Side-chain replacements in an antibody Fv modelled against bacterial endonuclease V

Target sequence: MLVALDVDYRVQGASAAGVVFRHWTDAAPARTCGAWVAQVEPYEPGAFFRRELPCLLAVLAEVQAPLRTVIVDGYVWLGEGEPGLGAHLHRALGGQVPVVGVAKKPFRAAPAVPVVRGGSQQPLFVTAIGTDTQAAAAQVAAMHGPHRLPTLLKLADRACRDAPTP

Starting Fv sequence: VH: QVQLVQSGAEVKKPGASVKVSCKVSGYLTILYITHWVRQAPGKGLEWMGGFSLVENKAIYAQKFQGRVTMTEDTSTDTAYMELSSLRSEDTAVYYCATSPYSTYWSSRFDPWGRGTLVTVSS VL: QSALTQPPSASGSPGQSVTISCTGTSSNIGNTDDISWYQQHPGKAPKLMIYEVSKRPSGVPDRFSGSKSGNTASLTVSGLQAEDEADYYCSSLDSSTGTIVFGTGTKVTVL

Here is the predicted structure of the unmutated complex.
Amino acid sequence: MLVALDVDYRVQGASAAGVVFRHWTDAAPARTCGAWVAQVEPYEPGAFFRRELPCLLAVLAEVQAPLRTVIVDGYVWLGEGEPGLGAHLHRALGGQVPVVGVAKKPFRAAPAVPVVRGGSQQPLFVTAIGTDTQAAAAQVAAMHGPHRLPTLLKLADRACRDAPTP
Amino acid sequence: QVQLVQSGAEVKKPGASVKVSCKVSGYLTILYITHWVRQAPGKGLEWMGGFSLVENKAIYAQKFQGRVTMTEDTSTDTAYMELSSLRSEDTAVYYCATSPYSTYWSSRFDPWGRGTLVTVSS
Amino acid sequence: QSALTQPPSASGSPGQSVTISCTGTSSNIGNTDDISWYQQHPGKAPKLMIYEVSKRPSGVPDRFSGSKSGNTASLTVSGLQAEDEADYYCSSLDSSTGTIVFGTGTKVTVL
């Protein structure tokens, strides 16, 4: 299974969502998972992963299926050899699961492959660990949808925002 | 997919300690909380506590606070429960079980180990 | 440490239905969806039958169903079969303590 993850931070905690699908080009998920995290770590500049990583692990625990690739909203690498959120997630999963990062904003030092989609002049920025970054970028480019953001990545964003606070 | 293999039966004297092991074999063990549940002969299930790798933290039932230590060794994927100052009423089958990681722990335990009989007798 | 209250026993004939109650408080039943049910045959480890009030794990037959109303959760076993003769336990997270509690257990006999 492929899983696209996103997190929505709120005053009371964080809503994490996972969109589970079989093929990169799928138009609809096999299913959607959610998790609520009541005790969110404070934001630390340069250590953003400390806040988001527990949220991602909580929703991944609900997937309960073999993971082929996990897709995060952000960077795997912030620079050559400098781990971002995706690299920290890959390490937390024992190095057993490829992680692809899809970021909406550039980060100058990041070794990202730009992906232009849907008539947008603003590319998506793809980084990866455990798989070839150029191959991952080609897969992101081929994902379903007529817009800059693929259908299933947009669904992950919407799912975490639309889930009610417990 | 996850399998839990527990250490063998133990016989202890009152006042001793016991350390029961539970090897967690499976996929992505960081995504699970390991719990310990005991059952005295002819009695019900009693939650003792659990350990989260993500939070590096144990939570214990109040009854066992101060007598129990729960740990997990990531190099061997083995959880441990150590119970000290043993009494005859600690004679029970001790189970390990797992739940999916969450920040509020859940009662959704699947799978369970086969159990480890600990007998406390003089 | 509190326990969830269950009847000590229940019985039914093959093909009938049996409902087991599990009564607690607002903090461990009424205000939570984290309610699970376990089946335990003699000499065996418990088996998860229901989680999150009413969800069945893969491989659990649909004749096992769960519900709750107020501070009482219920497990219903329909189409009762001889293999359903076992002990049954409910369990929940008590939000006031952050700890797991089990019910007192119910022995189901198939007549």

The site on endonuclease V, a nuclease that recognises deaminated bases, is largely nonpolar. Leu57, Ala58, Leu60 and Ala61 lie on one helix and Ala92 and Leu93 on another, flanked by loops bearing Pro66, Leu67, Gln96 and Val97. CDR-H1 covers much of this surface, while CDR-H3 reaches across to Val37, Ala38 and the acidic Glu62. Binder residues carry the prefix H: or L: for the heavy or light chain, target residues carry none, and numbering is sequential along each chain.

All structures and effects on binding are computed rather than measured, and may be mistaken. Each candidate is built on the baseline, the best design so far, and compared with it.

(1) The first candidate has methionine in place of H:Tyr27 and valine in place of H:Leu31, both in CDR-H1. The tyrosine packs against Pro66 and Leu67 and hydrogen-bonds to the Leu67 backbone, while the leucine rests on Leu57, Leu60 and Ala61. The candidate comes out behind in the prediction and is set aside. It has no reliable placement on the target, so new contacts cannot be read. Methionine lacks the ring and hydroxyl, and valine has a shorter reach than leucine, either of which could loosen the loop's hold.

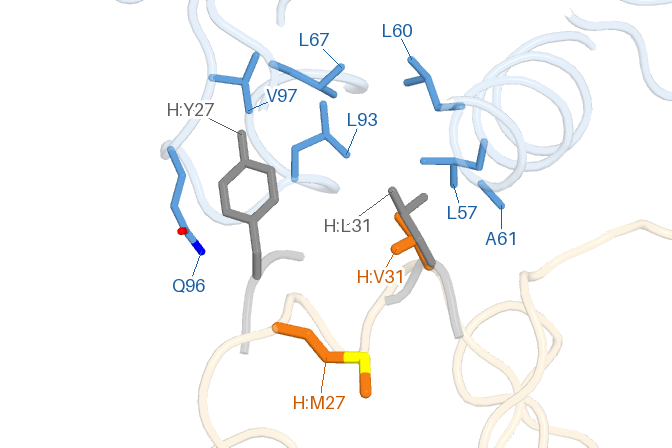
Valine in place of H:Leu31 and methionine in place of H:Tyr27, laid onto the baseline pose near Leu57, Leu60, Ala61 and Leu67, with old side chains gray, new ones orange and target residues blue. Dashes in these pictures mark polar contacts in a single prediction; the text goes by what most predictions agree on, which may be fewer bonds.

(2) Valine goes in place of H:Ile30, which packs against Ala92, and glutamate in place of H:Tyr104, a CDR-H3 residue lying on Ala38. The prediction puts this candidate far ahead, and it becomes the baseline. The valine only grazes Ala92 and Leu93, and the glutamate only grazes Ala38 and Gln39. Elsewhere, H:Tyr27 gains Ala65 and H:Leu31 gains Leu93, while H:Leu28 leaves Leu67 and H:Val54 leaves Leu57. Reduced bulk may let the loops settle more favorably, although neither replacement can be credited separately.

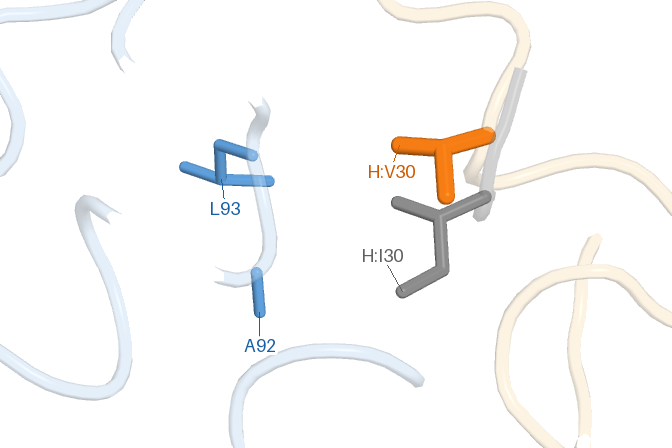
Valine in place of H:Ile30, beside Ala92 and Leu93.

(3) Asparagine is tried in place of H:Leu28, which nestles against Leu93, Gln96 and Val97, with isoleucine in place of H:Val30, which brushes Ala92 and Leu93. This pair falls far behind in the prediction and is dropped. The modelled position of the Fv becomes uncertain. Since the starting design docks with isoleucine at H:30, suspicion falls more on asparagine, whose polar amide is a poor partner for leucine and valine.

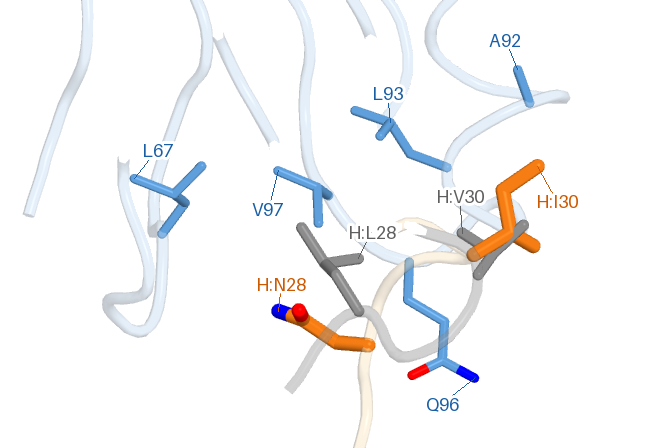
Asparagine in place of H:Leu28 and isoleucine in place of H:Val30, near Leu67, Ala92, Leu93 and Val97.

(4) The next replacements are tyrosine in place of H:Leu31, now bridging Leu57, Leu60, Ala61 and Leu93, and glutamine in place of H:Glu104, in light contact with Ala38 and Gln39. The candidate comes out far behind, and the baseline stands. No dependable complex is predicted. A rigid ring may not fit where leucine sits between the helices, though the lost charge at H:104 could also contribute.

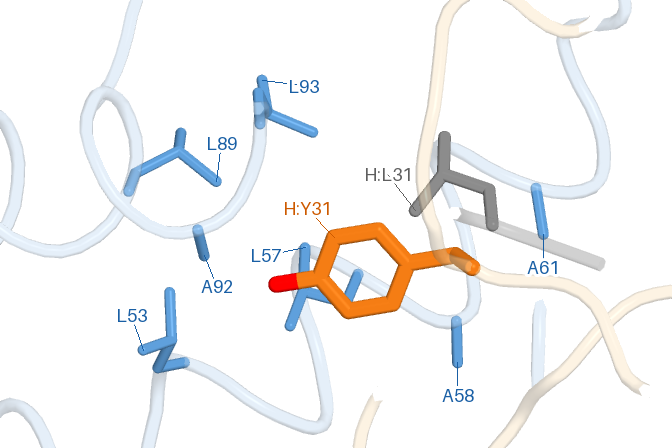
Tyrosine in place of H:Leu31, laid onto the baseline pose among Leu57, Ala61, Leu89 and Leu93.

(5) This candidate carries phenylalanine in place of H:Leu28, the partner of Leu93, Gln96 and Val97, and serine in place of H:Thr103, which packs on Val37. In the prediction it trails by a wide margin and is not kept. Its docking is unresolved. Phenylalanine remains nonpolar, so shape may matter at H:28 as well as polarity, but serine also gives up a methyl group that plausibly serves Val37.

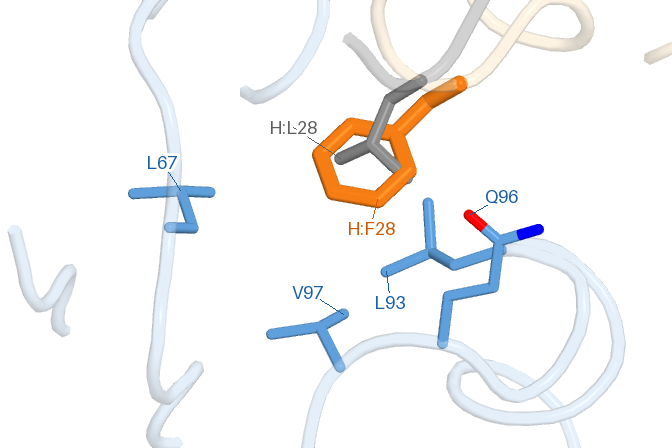
Phenylalanine in place of H:Leu28, with Leu67, Leu93, Gln96 and Val97.

(6) CDR-H2 receives lysine in place of H:Leu53 and aspartate in place of H:Glu55, and CDR-L1 receives glycine in place of L:Asn31. None of the old residues touches the target consistently. The candidate comes out ahead in the prediction, and all three replacements enter the baseline. The new residues also stay clear of the target, but H:Val54, between the heavy-chain changes, regains Leu57, while H:Pro100 loses Ala61. An indirect effect on loop shape is possible; the contacts do not settle the cause.

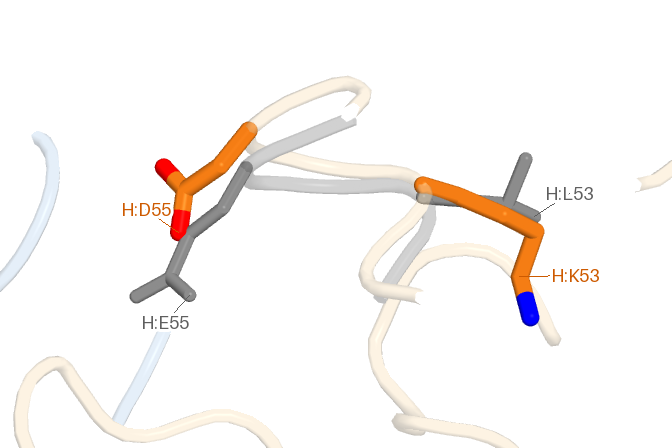
Lysine in place of H:Leu53 and aspartate in place of H:Glu55, with no target residue near enough to draw.

(7) Asparagine goes in place of L:Asp33 in CDR-L1, and lysine in place of L:Gly98 in CDR-L3, neither old residue having a steady target contact. The prediction places the candidate ahead, making it the new baseline. The asparagine just reaches Pro166, and the lysine brushes Gln39. Such faint contacts explain little. Both replacements make the light chain more positive, which might suit a site containing Glu62, although neither residue pairs with it.

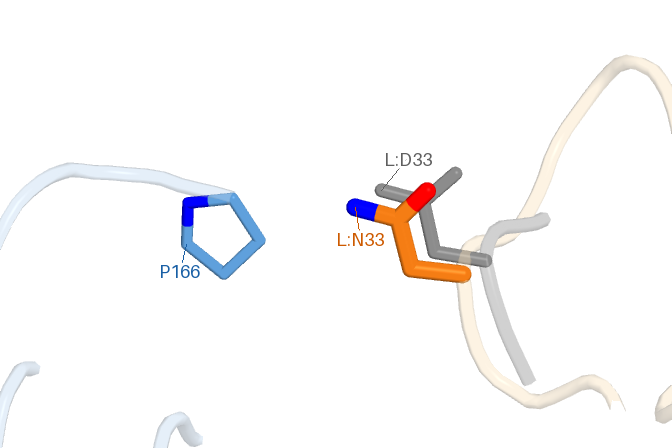
Asparagine in place of L:Asp33, near Pro166.

(8) Valine is put in place of L:Ile35 in CDR-L1, and arginine in place of L:Leu93 in CDR-L3, both positions without regular target contact. The candidate comes out level in the prediction, so the baseline is retained. Neither new side chain engages the target, and H:Val30 loses its contact with the target's Leu93. Added positive charge is apparently not enough in itself.

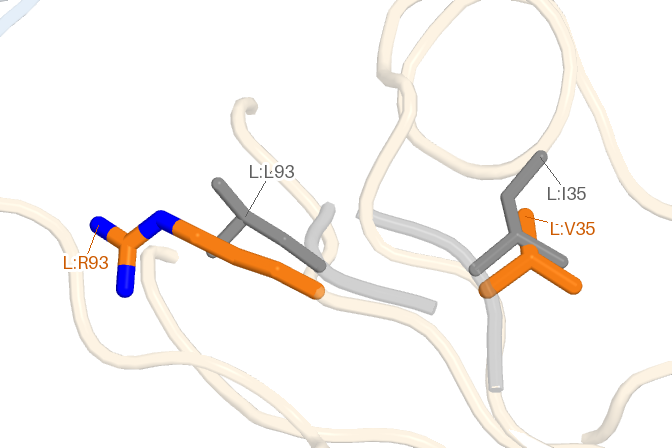
Valine in place of L:Ile35 and arginine in place of L:Leu93, with no target residue within drawing range.

(9) This candidate combines tyrosine in place of H:Leu28, valine in place of H:Pro100 and serine in place of L:Lys98. In the baseline, the leucine meets Leu93, Gln96 and Val97, the proline is again on Ala61, and the lysine skims Gln39. The predicted result lies far behind, and the replacements are discarded. No trustworthy binding arrangement emerges. As with phenylalanine, a ring at H:28 may fit poorly, but removing proline could also relax CDR-H3, and the causes cannot be separated.

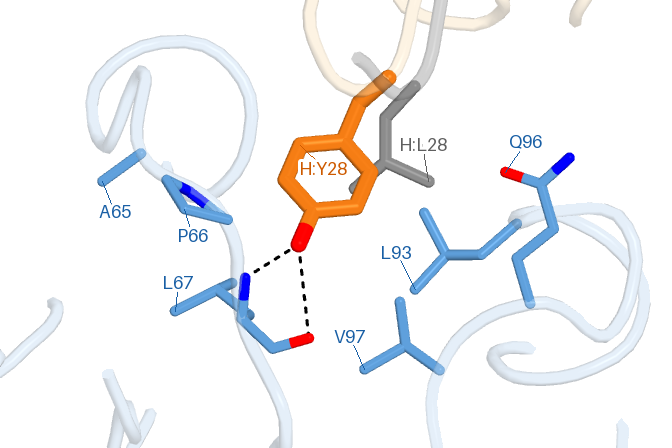
Tyrosine in place of H:Leu28, near Pro66, Leu67, Leu93, Gln96 and Val97.

(10) Within CDR-H3, methionine goes in place of H:Tyr101, which covers Pro54, Leu57 and Ala58, and aspartate in place of H:Thr103, which rests on Val37. Here the candidate ends far behind the baseline, which is unchanged. The prediction leaves its position in doubt. A flexible chain may not reproduce the ring's broad contact with the helix, and a carboxylate would be costly to bury against valine.

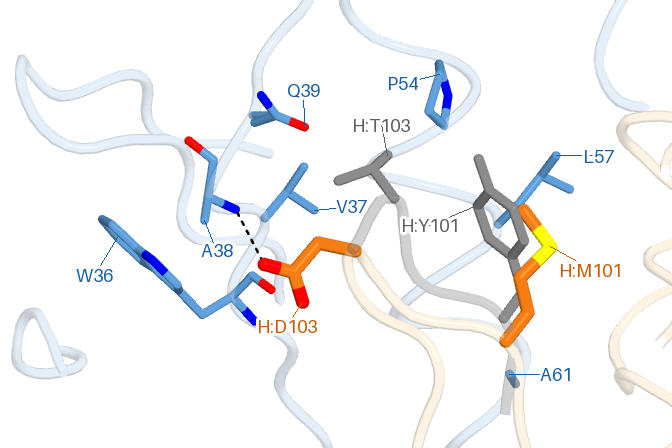
Aspartate in place of H:Thr103 and methionine in place of H:Tyr101, near Val37, Ala38, Pro54 and Leu57.

(11) CDR-L1 takes serine in place of L:Asp34 and valine in place of L:Ile35, where neither old residue makes a lasting target contact. The prediction shows about a tie, and neither replacement is adopted. The new residues remain off the target, while H:Leu28 loses Gln96 and H:Val54 loses Leu57. These contacts, like the charge at L:34, seem to matter little here.

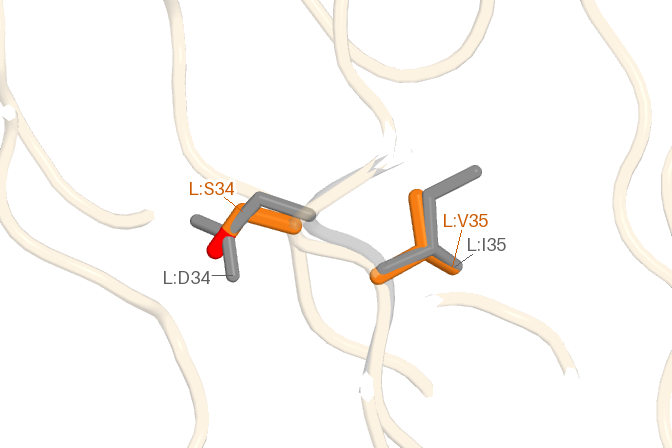
Serine in place of L:Asp34 and valine in place of L:Ile35, with no target residue close enough to show.

(12) Arginine is tried in place of H:Val30, which packs on Leu93, and glutamate in place of H:Leu31, which contacts Leu57, Leu60, Ala61 and Leu93. The candidate comes out far behind in the prediction and goes no further. The Fv finds no convincing placement. Both charges would have to shed water against a hydrocarbon surface, a likely penalty.

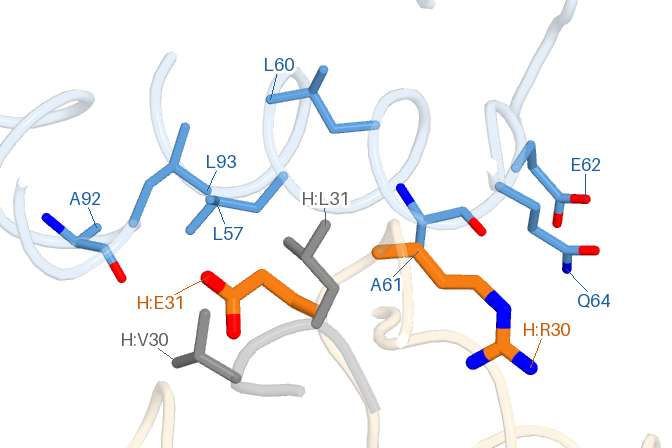
Glutamate in place of H:Leu31 and arginine in place of H:Val30, laid onto the baseline pose near Leu57, Ala61, Glu62 and Leu93.

(13) Lysine goes in place of H:Leu31, seated between the same helices, and isoleucine in place of H:Val54, which touches Leu57. A large predicted deficit leaves the baseline as it is. The complex cannot be modelled with confidence. Isoleucine adds little bulk, so burial of the lysine's charge is the likelier cause. Together with valine, tyrosine and glutamate, this suggests that H:31 depends on both the shape and the nonpolar character of leucine.

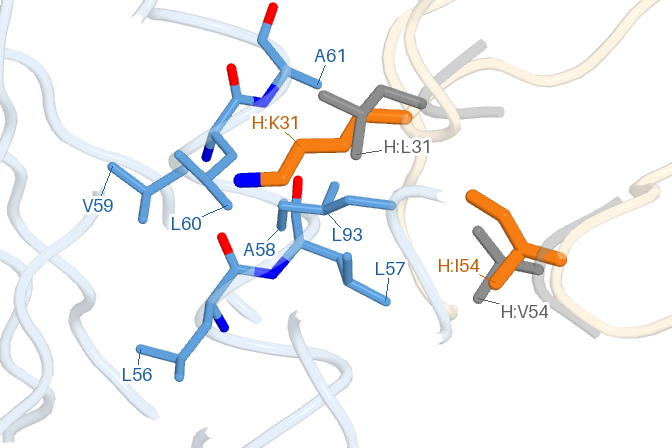
Lysine in place of H:Leu31 and isoleucine in place of H:Val54, laid onto the baseline pose near Leu57, Leu60, Ala61 and Leu93.

(14) Methionine in place of H:Tyr101, the ring lying on Pro54, Leu57 and Ala58, is paired with valine in place of L:Asn33, which barely reaches Pro166. The prediction leaves this candidate far behind, and it is not carried forward. Its contacts are indeterminate. Methionine at H:101 has now accompanied a large loss with different partners, which points to the missing ring without proving it responsible.

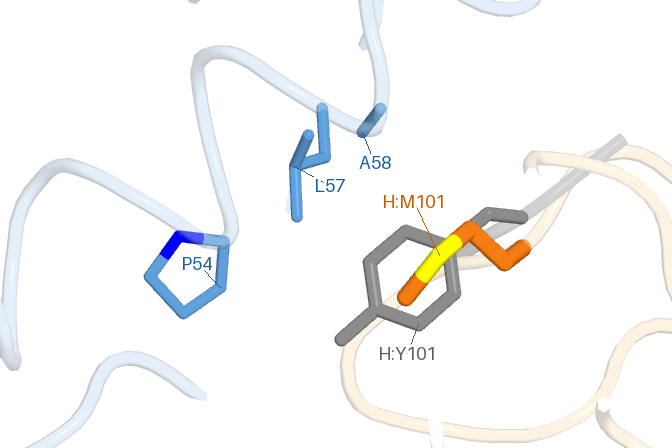
Methionine in place of H:Tyr101, beside Pro54, Leu57 and Ala58.

The best design is candidate 7, which comes out far ahead of the start and has a confidently predicted interface. It carries H:Val30, H:Lys53, H:Asp55, H:Glu104, L:Gly31, L:Asn33 and L:Lys98.

Final sequence: VH: QVQLVQSGAEVKKPGASVKVSCKVSGYLTVLYITHWVRQAPGKGLEWMGGFSKVDNKAIYAQKFQGRVTMTEDTSTDTAYMELSSLRSEDTAVYYCATSPYSTEWSSRFDPWGRGTLVTVSS VL: QSALTQPPSASGSPGQSVTISCTGTSSNIGGTNDISWYQQHPGKAPKLMIYEVSKRPSGVPDRFSGSKSGNTASLTVSGLQAEDEADYYCSSLDSSTKTIVFGTGTKVTVL

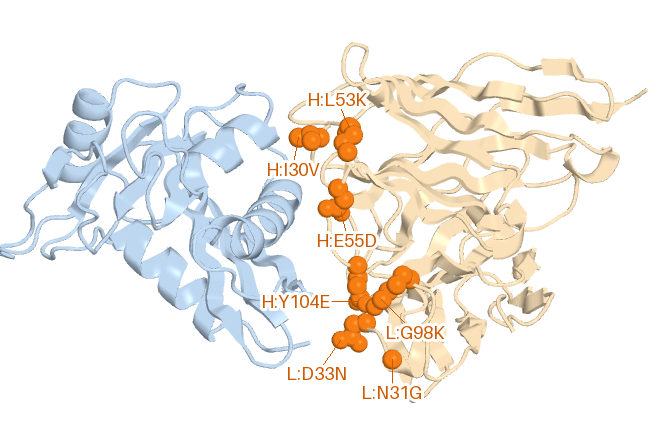
The final complex, with the target pale blue, the binder pale orange and side chains that differ from the start as orange spheres.

The predictions favor a binder that meets this target mainly through nonpolar heavy-chain contacts, though no replacement was examined alone. The core wants leucine at H:31, spanning Leu57, Leu60, Ala61 and Leu93, and leucine at H:28, against Leu93, Gln96 and Val97, with a compact valine at H:30. Tyrosine suits H:27, where it packs on Ala65 and Pro66 and bonds to the Leu67 backbone, and H:101, where it covers Pro54, Leu57 and Ala58. H:Val54 on Leu57, H:Pro100 on Ala61 and H:Thr103 on Val37 give small supporting contacts.

Charge is accommodated at the rim, where H:Glu104 lies against Gln39 and H:Arg108 forms a salt bridge with Glu62. L:Glu52 also sits near Glu62, a possible repulsion that remains untested. The predictions disfavor designs with rings or polar groups at H:28 or H:31, a shorter side chain at H:31, methionine for either tyrosine, or charges facing the leucine-rich patch and Val37. They leave the most freedom at the periphery of CDR-H2 and in the light-chain loops.